User: A methionine on one of the target's helices sits among aromatic side chains and a proline from a designed nanobody. The target is a helix-turn-helix transcriptional regulator from Clostridium, possibly just one domain of it.

Target: MLLGEKLLDLRKKEGLSQEDVADKLGVSRQTVSKWETGQTVPELAKVKLLSQLYNISYDYLIVEVILVEMLQALK

Starting nanobody: EVQLVESGGGLVQPGRSLTLSCAASGFTISGWVMGWYRQAPGKQRELVAAIYRDVSNYADSVKGRFTISRDNAKNSIYLQMNSLRPEDTALYYCAAYDLRTLQPYWGQGTQVTVSS

Modelled complex:
């Protein structure tokens, strides 16, 4: 499962709208949408907030994000 | 200086096993995200497996066949590759990510070729 799809699933599991997440994290709704469609990857600072908001392990989510970051660093 | 040195690649027949090793120097792996990536000719580099503390993650194509492990005493990670297929043929890279500095590091790669 792609990172964006996983983030979308986690948000829906918590019963949150994209606007709810955006408000709690101090980002735009468009930013949340771009994460969930895979257009961008959340900054590491936001990963901690996401793990708390979605009630999941930070270690689990950080691994998922870093895997994508490593591929982007090749550029 | 951070260095990652892969070893253990080779030519193997389908269905056989192989163990890759990555020796790290210049840092202690216990606090970093460590992983294996691979790149087949004409394809983009892709995740194989990663490990951070007690959490491991695997690409769907290798799940159940490959196992990543860590030996902090030897400052090394390993990739146990079982039930190898021709599609696993690739250059396999060790990767490390320093969460404190947000810096990625790559090894030079070790070639795995699965062919009759």
């Amino acid at each position: 499962m792609l990172l964006g799809e996983k983030l979308l699933d986690l948000r829906k599991k918590e019963g949150l709208s994209q606007e709810d997440v955006a408000d709690k994290l101090g980002v735009s709704r468009q930013t949340v949408s771009k994460w969930e469609t895979g257009q961008t990857v959340p900054e590491l600072a936001k990963v901690k907030l996401l793990s708390q908001l979605y009630n999941i392990s930070y270690d689990y989510l950080i691994v998922e994000v870093i895997l994508v970051e490593m591929l982007q660093a090749l550029k | 200086e951070v260095q990652l040195v892969e070893s253990g690649g080779g030519l193997v027949q389908p269905g056989r096993s192989l163990t890759l090793s990555c020796a790290a120097s210049g840092f202690t792996i216990s606090g970093w995200v460590m992983g294996w990536y691979r790149q087949a000719p004409g394809k983009q580099r892709e995740l194989v497996a990663a490990i951070y503390r007690d959490v491991s993650n695997y690409a769907d194509s290798v799940k159940g066949r490959f196992t990543i492990s860590r030996d902090n005493a030897k400052n090394s990670i390993y990739l146990q590759m079982n039930s190898l297929r021709p599609e696993d043929t690739a250059l396999y890279y060790c990767a490390a990510y320093d969460l404190r500095t947000l810096q990625p590091y790559w090894g030079q790669g070790t070639q795995v070729t699965v062919s009759s």

How do they meet?

Expert: That methionine, target M70, lies in a greasy stretch with I62, V63, I66, L67 and L74, beside acidic D59 and E64. The nanobody covers it with both CDR loops and framework. All structures and binding outcomes here are calculated, and only experiments could confirm them. Numbering runs sequentially along each chain, not by an antibody scheme.

User: What does the nanobody swap V33M do in CDR1?

Expert: V33 rests against target I66. The variant underperforms the starting design in silico. It has no reliable modelled placement, so crowding by the longer methionine is only a guess.

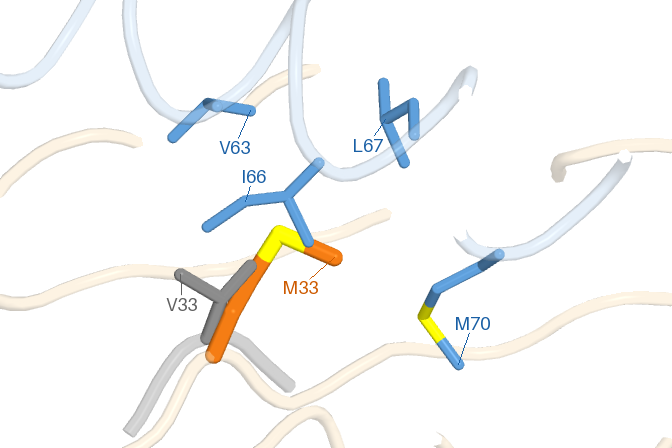
V33M beside target V63, I66, L67 and M70, with the old side chain gray, the new one orange and target residues blue. Only one of the repeated predictions is pictured each time, with dashes for its possible hydrogen bonds; only those that persist from model to model count as bonds in the text.

User: And P104A in CDR3?

Expert: P104 touches target M70 and A73. In silico, this swap underperforms the start. Alanine keeps M70 but loses A73, and although nanobody A95 now meets M70, the proline's reach or rigidity is probably missed.

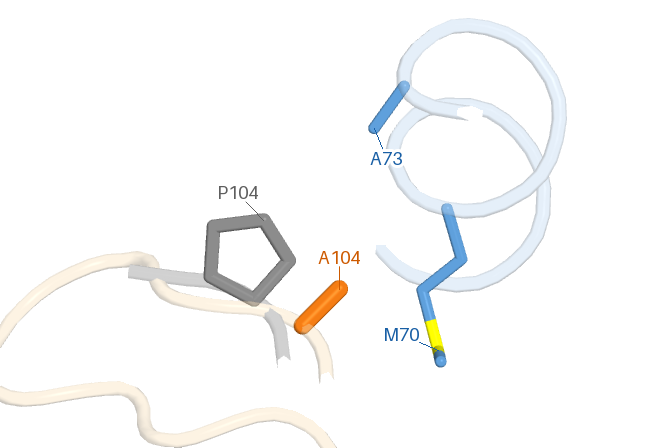
P104A with target M70 and A73.

User: What about N57R in CDR2?

Expert: N57 hydrogen-bonds to target E64 and touches L67. The variant far outperforms the start in silico and becomes the current lead. Arginine forms a salt bridge with E64 while lying along V63, E64 and L67. These gains apparently outweigh the nearby positive charge of target K6 and the loss of L67 contacts from nanobody Y37 and A50.

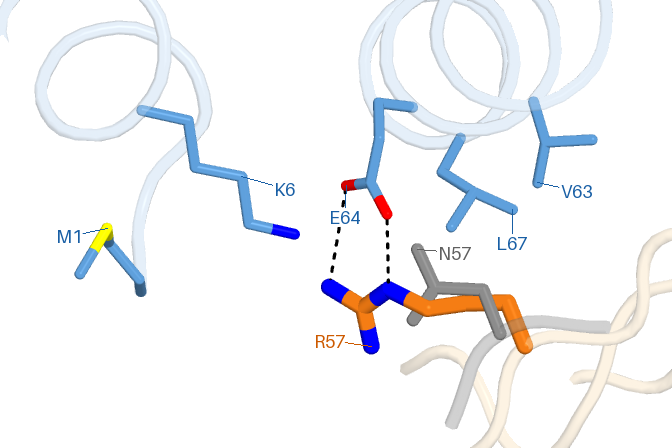
N57R with target M1, K6, V63, E64 and L67.

User: How does L102E fare in CDR3?

Expert: L102 leans on target L44. Glutamate outperforms the current lead in silico and is carried forward. It still touches L44 and forms no salt bridge, so the contacts leave the gain unexplained.

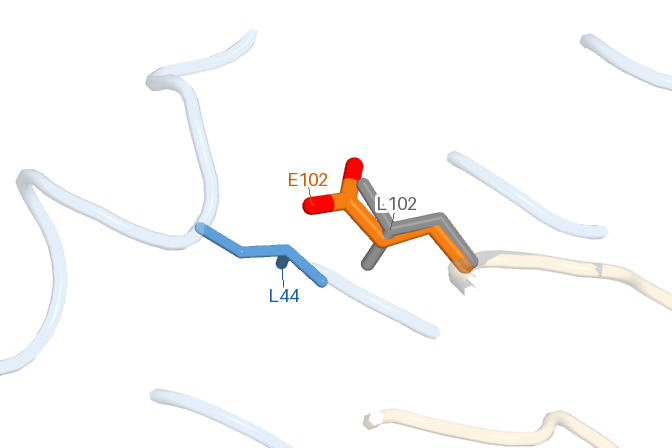
L102E with target L44.

User: And Q103K, next door?

Expert: Q103 has no lasting contact with the target. The variant roughly matches the current lead in silico and is not kept. Lysine finds no steady partner either, which likely explains the tie.

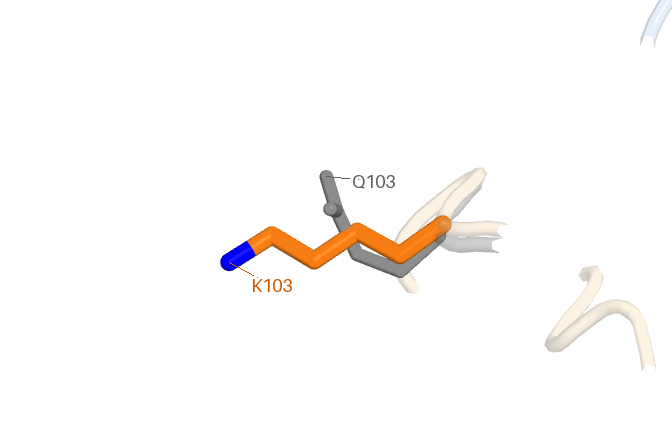
Q103K, with no target residue near enough to draw.

User: What if V55G, R57N, E102I and P104A come together?

Expert: V55 touches target D59, Y60 and V63, R57 pairs with E64, E102 meets L44, and P104 covers M70 and A73. The combination underperforms heavily in silico. No dependable arrangement emerges. Giving up arginine's charge and trimming packing side chains may both hurt, but the blame cannot be divided.

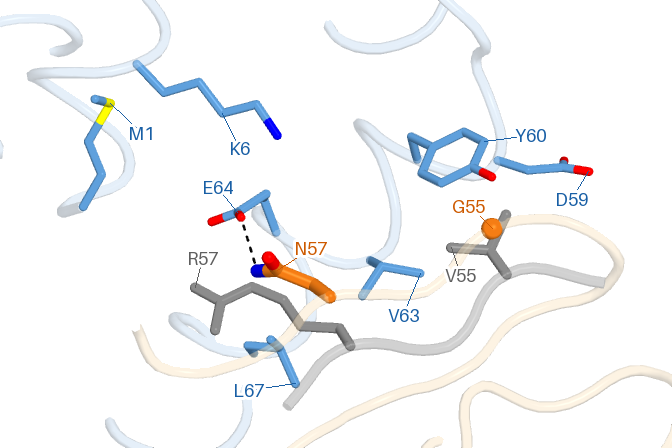
R57N and V55G with target M1, K6, D59, Y60, V63, E64 and L67.

User: How about Y52H, A96V, L99Y and Y105D?

Expert: Y52 lies against target D59, I62 and V63, and L99 against I62 and I66, while nanobody A96 and Y105 only graze target M70. In silico, the set greatly underperforms the current lead. It cannot be placed reliably. Disturbed packing around target I62 is plausible, though no swap is isolated.

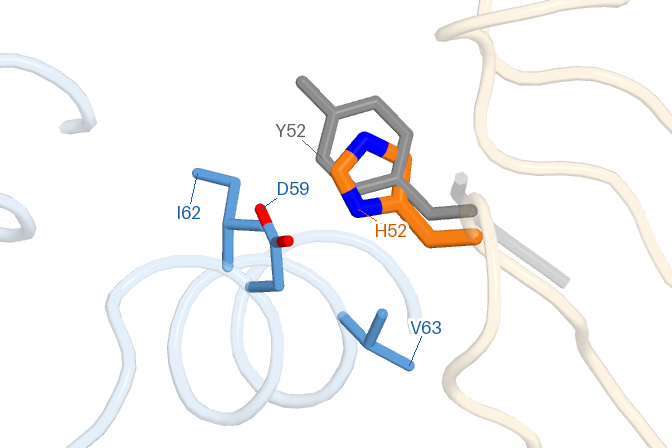
Y52H with target D59, I62 and V63.

User: What does R57A do?

Expert: R57 bridges to target E64 and lies over V63 and L67. Alanine underperforms in silico. It merely brushes those residues, and nanobody A50 regains L67, suggesting that arginine's charge and length supply something a neighbor cannot replace.

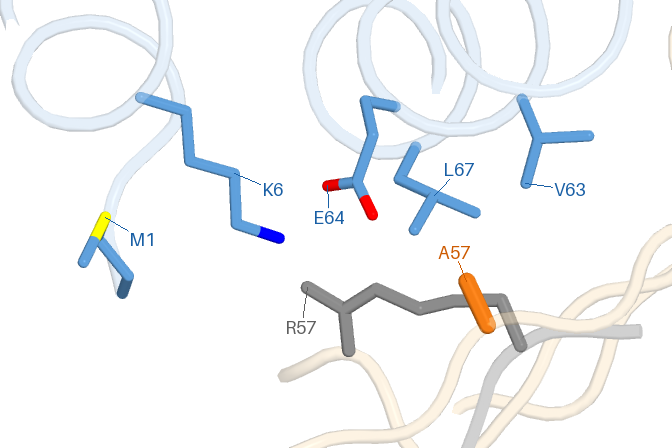
R57A with target M1, K6, V63, E64 and L67.

User: And L99H in CDR3?

Expert: L99 sits on target I62 and I66. This variant underperforms in silico by a wide margin. Histidine trades I62 for target L44. Nanobody Y97 gains a hydrogen bond to target E69, but E102 leaves L44 and nears that same acid, while P104 loses target M70. A polar ring probably suits this greasy patch poorly and unsettles the loop.

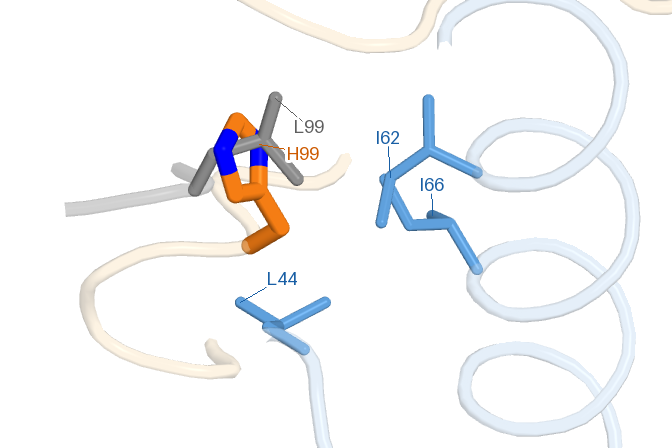
L99H with target L44, I62 and I66.

User: What about G31T, Y52F, S56I and Q103K?

Expert: Of these, only Y52 steadily touches the target, at D59, I62 and V63. The variant outperforms the current lead in silico, so all four swaps are carried forward. Phenylalanine keeps those contacts, and the others still make none. Nanobody R57 loses its packing against target E64 but retains the salt bridge. A less polar ring may suit the patch, although no single swap can be credited.

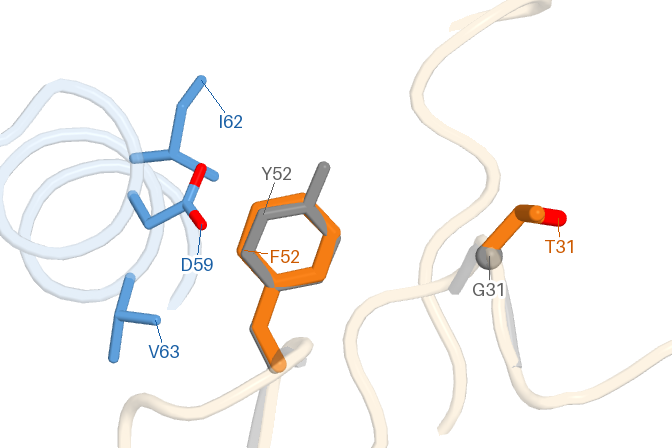
Y52F and G31T with target D59, I62 and V63.

User: How does Y97W fare in CDR3?

Expert: In the current lead, Y97 contacts target L44, I66 and M70. Tryptophan underperforms in silico. It keeps I66 and M70 but exchanges L44 for E69, so the larger ring perhaps fits the hydrophobic surface less well.

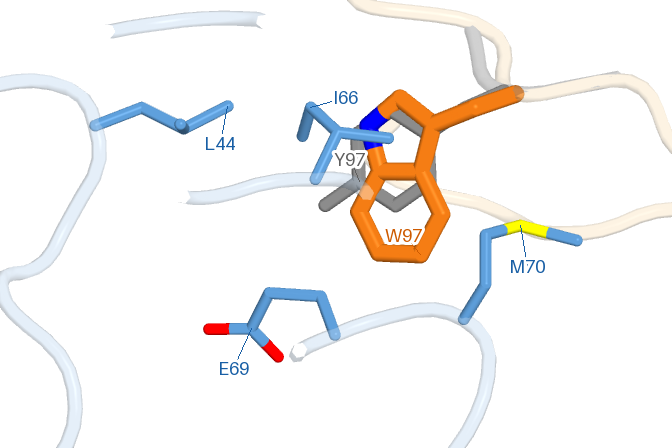
Y97W with target L44, I66, E69 and M70.

User: And V33I, R57Y, P104Q and Y105W together?

Expert: V33 touches target I66, R57 pairs with E64, P104 covers M70 and A73, and Y105 skims M70. In silico, this set underperforms badly. I33 and W105 contact much the same residues as before, but the salt bridge and the A73 contact vanish, and nanobody L99 loses target I66. Several losses likely add up.

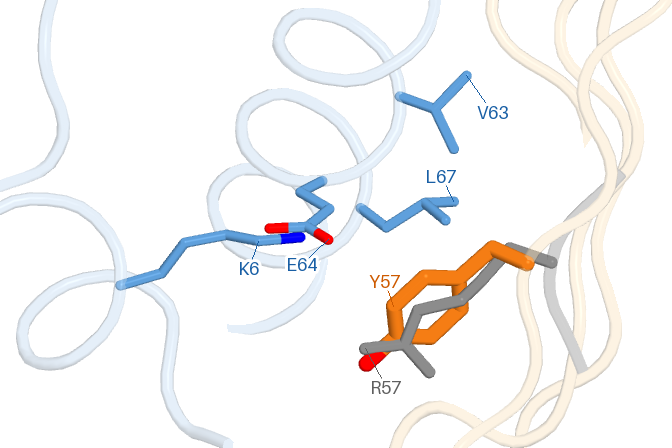
R57Y with target K6, V63, E64 and L67.

User: What happens with V33F, V55Y, R57N and L99I?

Expert: V33 meets target I66, V55 spans D59, Y60 and V63, R57 bridges to E64, and L99 touches I62 and I66. The variant strongly underperforms in silico. F33 adds target L67 and M70, and Y55 hydrogen-bonds to target S57. However, Y55 and N57 lose target V63, I99 loses I62, and the salt bridge becomes a hydrogen bond. The additions apparently fail to compensate.

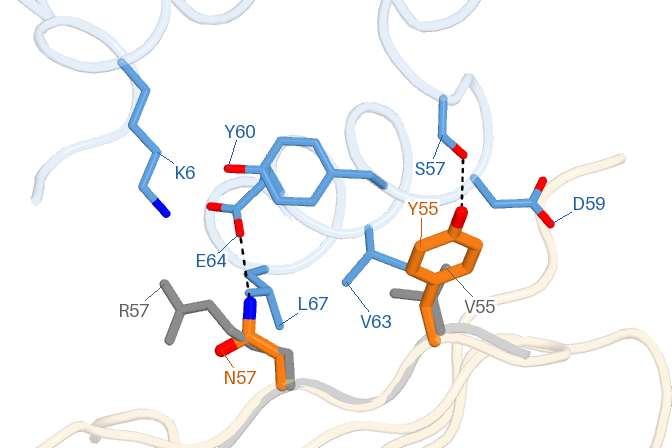
V55Y and R57N with target K6, S57, D59, Y60, V63, E64 and L67.

User: And V55W in CDR2?

Expert: V55 nestles against target D59, Y60 and V63. Tryptophan underperforms by a large margin in silico. It loses D59, and nanobody R57 slips off target V63, suggesting too little room for a bulky ring.

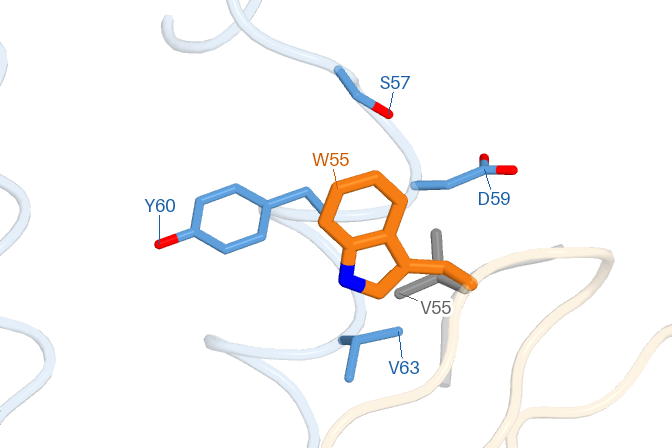
V55W with target S57, D59, Y60 and V63.

User: How about R57D, A95F, P104M and Y105F?

Expert: R57 pairs with target E64, P104 touches M70 and A73, and nanobody A95 and Y105 lightly brush M70. Together the swaps greatly underperform in silico. D57 puts a negative charge beside E64, and M104 loses A73. F95 settles on target M70 while nanobody Y97 and W106 lose it. Repulsion and displaced packing could both contribute.

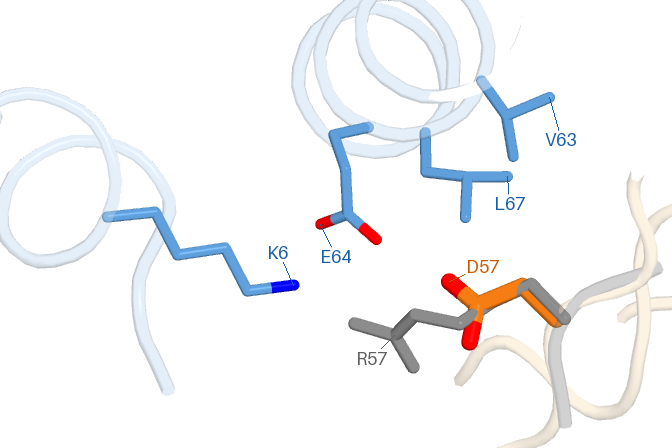
R57D with target K6, V63, E64 and L67.

User: What does R57Y do alone?

Expert: R57 lies along target V63 and L67 and bridges to E64. In silico, tyrosine underperforms the current lead severely. It touches E64 and L67 but gives up V63 and the salt bridge, so bulk seems no substitute for a flexible, positive side chain.

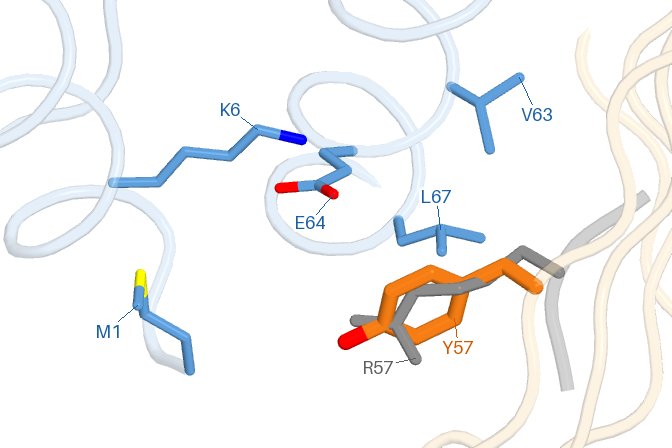
R57Y with target M1, K6, V63, E64 and L67.

User: And V33H, Y97T, E102Y and P104Q?

Expert: V33 touches target I66, Y97 spans L44, I66 and M70, E102 meets L44, and P104 covers M70 and A73. This variant underperforms sharply in silico. H33 hydrogen-bonds to the backbone of target V63, Y102 to target E69, and Q104 to E69's backbone. Yet T97 keeps only I66, and Q104 loses A73. The polar contacts probably cannot repay the lost packing.

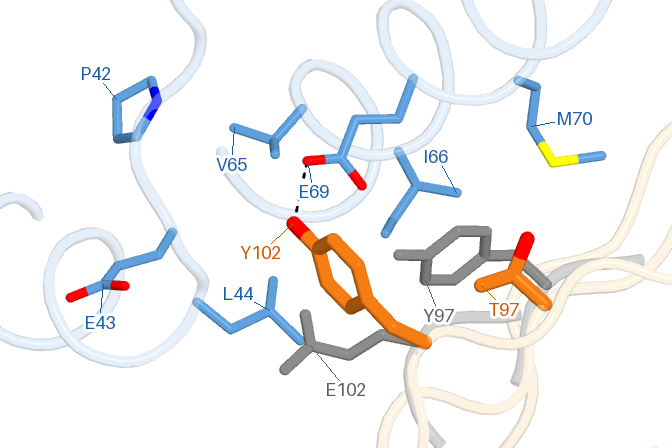
E102Y and Y97T with target P42, E43, L44, V65, I66, E69 and M70.

User: Which design comes out best overall?

Expert: The one carrying G31T, Y52F, S56I, N57R, L102E and Q103K. It far outperforms the start in silico, and its interface is predicted with confidence.

Final nanobody: EVQLVESGGGLVQPGRSLTLSCAASGFTISTWVMGWYRQAPGKQRELVAAIFRDVIRYADSVKGRFTISRDNAKNSIYLQMNSLRPEDTALYYCAAYDLRTEKPYWGQGTQVTVSS

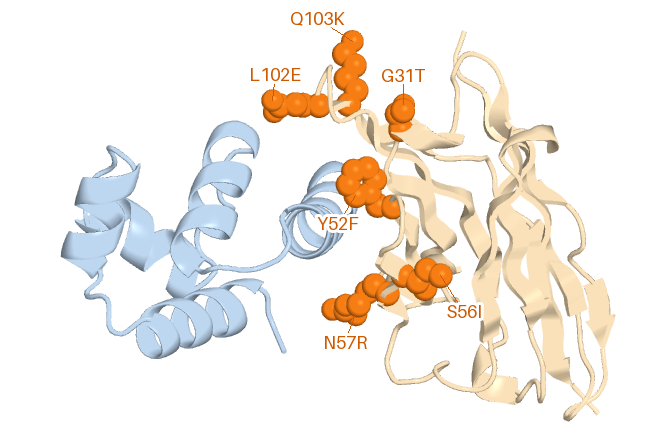
The final complex, with the target pale blue, the nanobody pale orange and side chains that differ from the start as orange spheres.

User: So what does this target want from a binder?

Expert: The predictions favor a fitted hydrophobic surface with positive charges facing the target's acids. In CDR2, that means R57 paired with target E64, the best-supported gain, plus compact V55 and a ring at 52 over target V63. Small V33 and nonpolar L99 suit target I66, while Y97 and P104 suit target M70. Glutamate is preferred to leucine at nanobody position 102, for unclear reasons.

Nanobody R53 pairs with target D59, and framework Y37, R45, L47 and W106 cover the target from L67 to L74, though no variant tests them.

The predictions disfavor removing arginine at 57, enlarging 33, 55 or 97, putting histidine at 99, replacing the proline at 104, and trading hydrophobic packing for extra hydrogen bonds.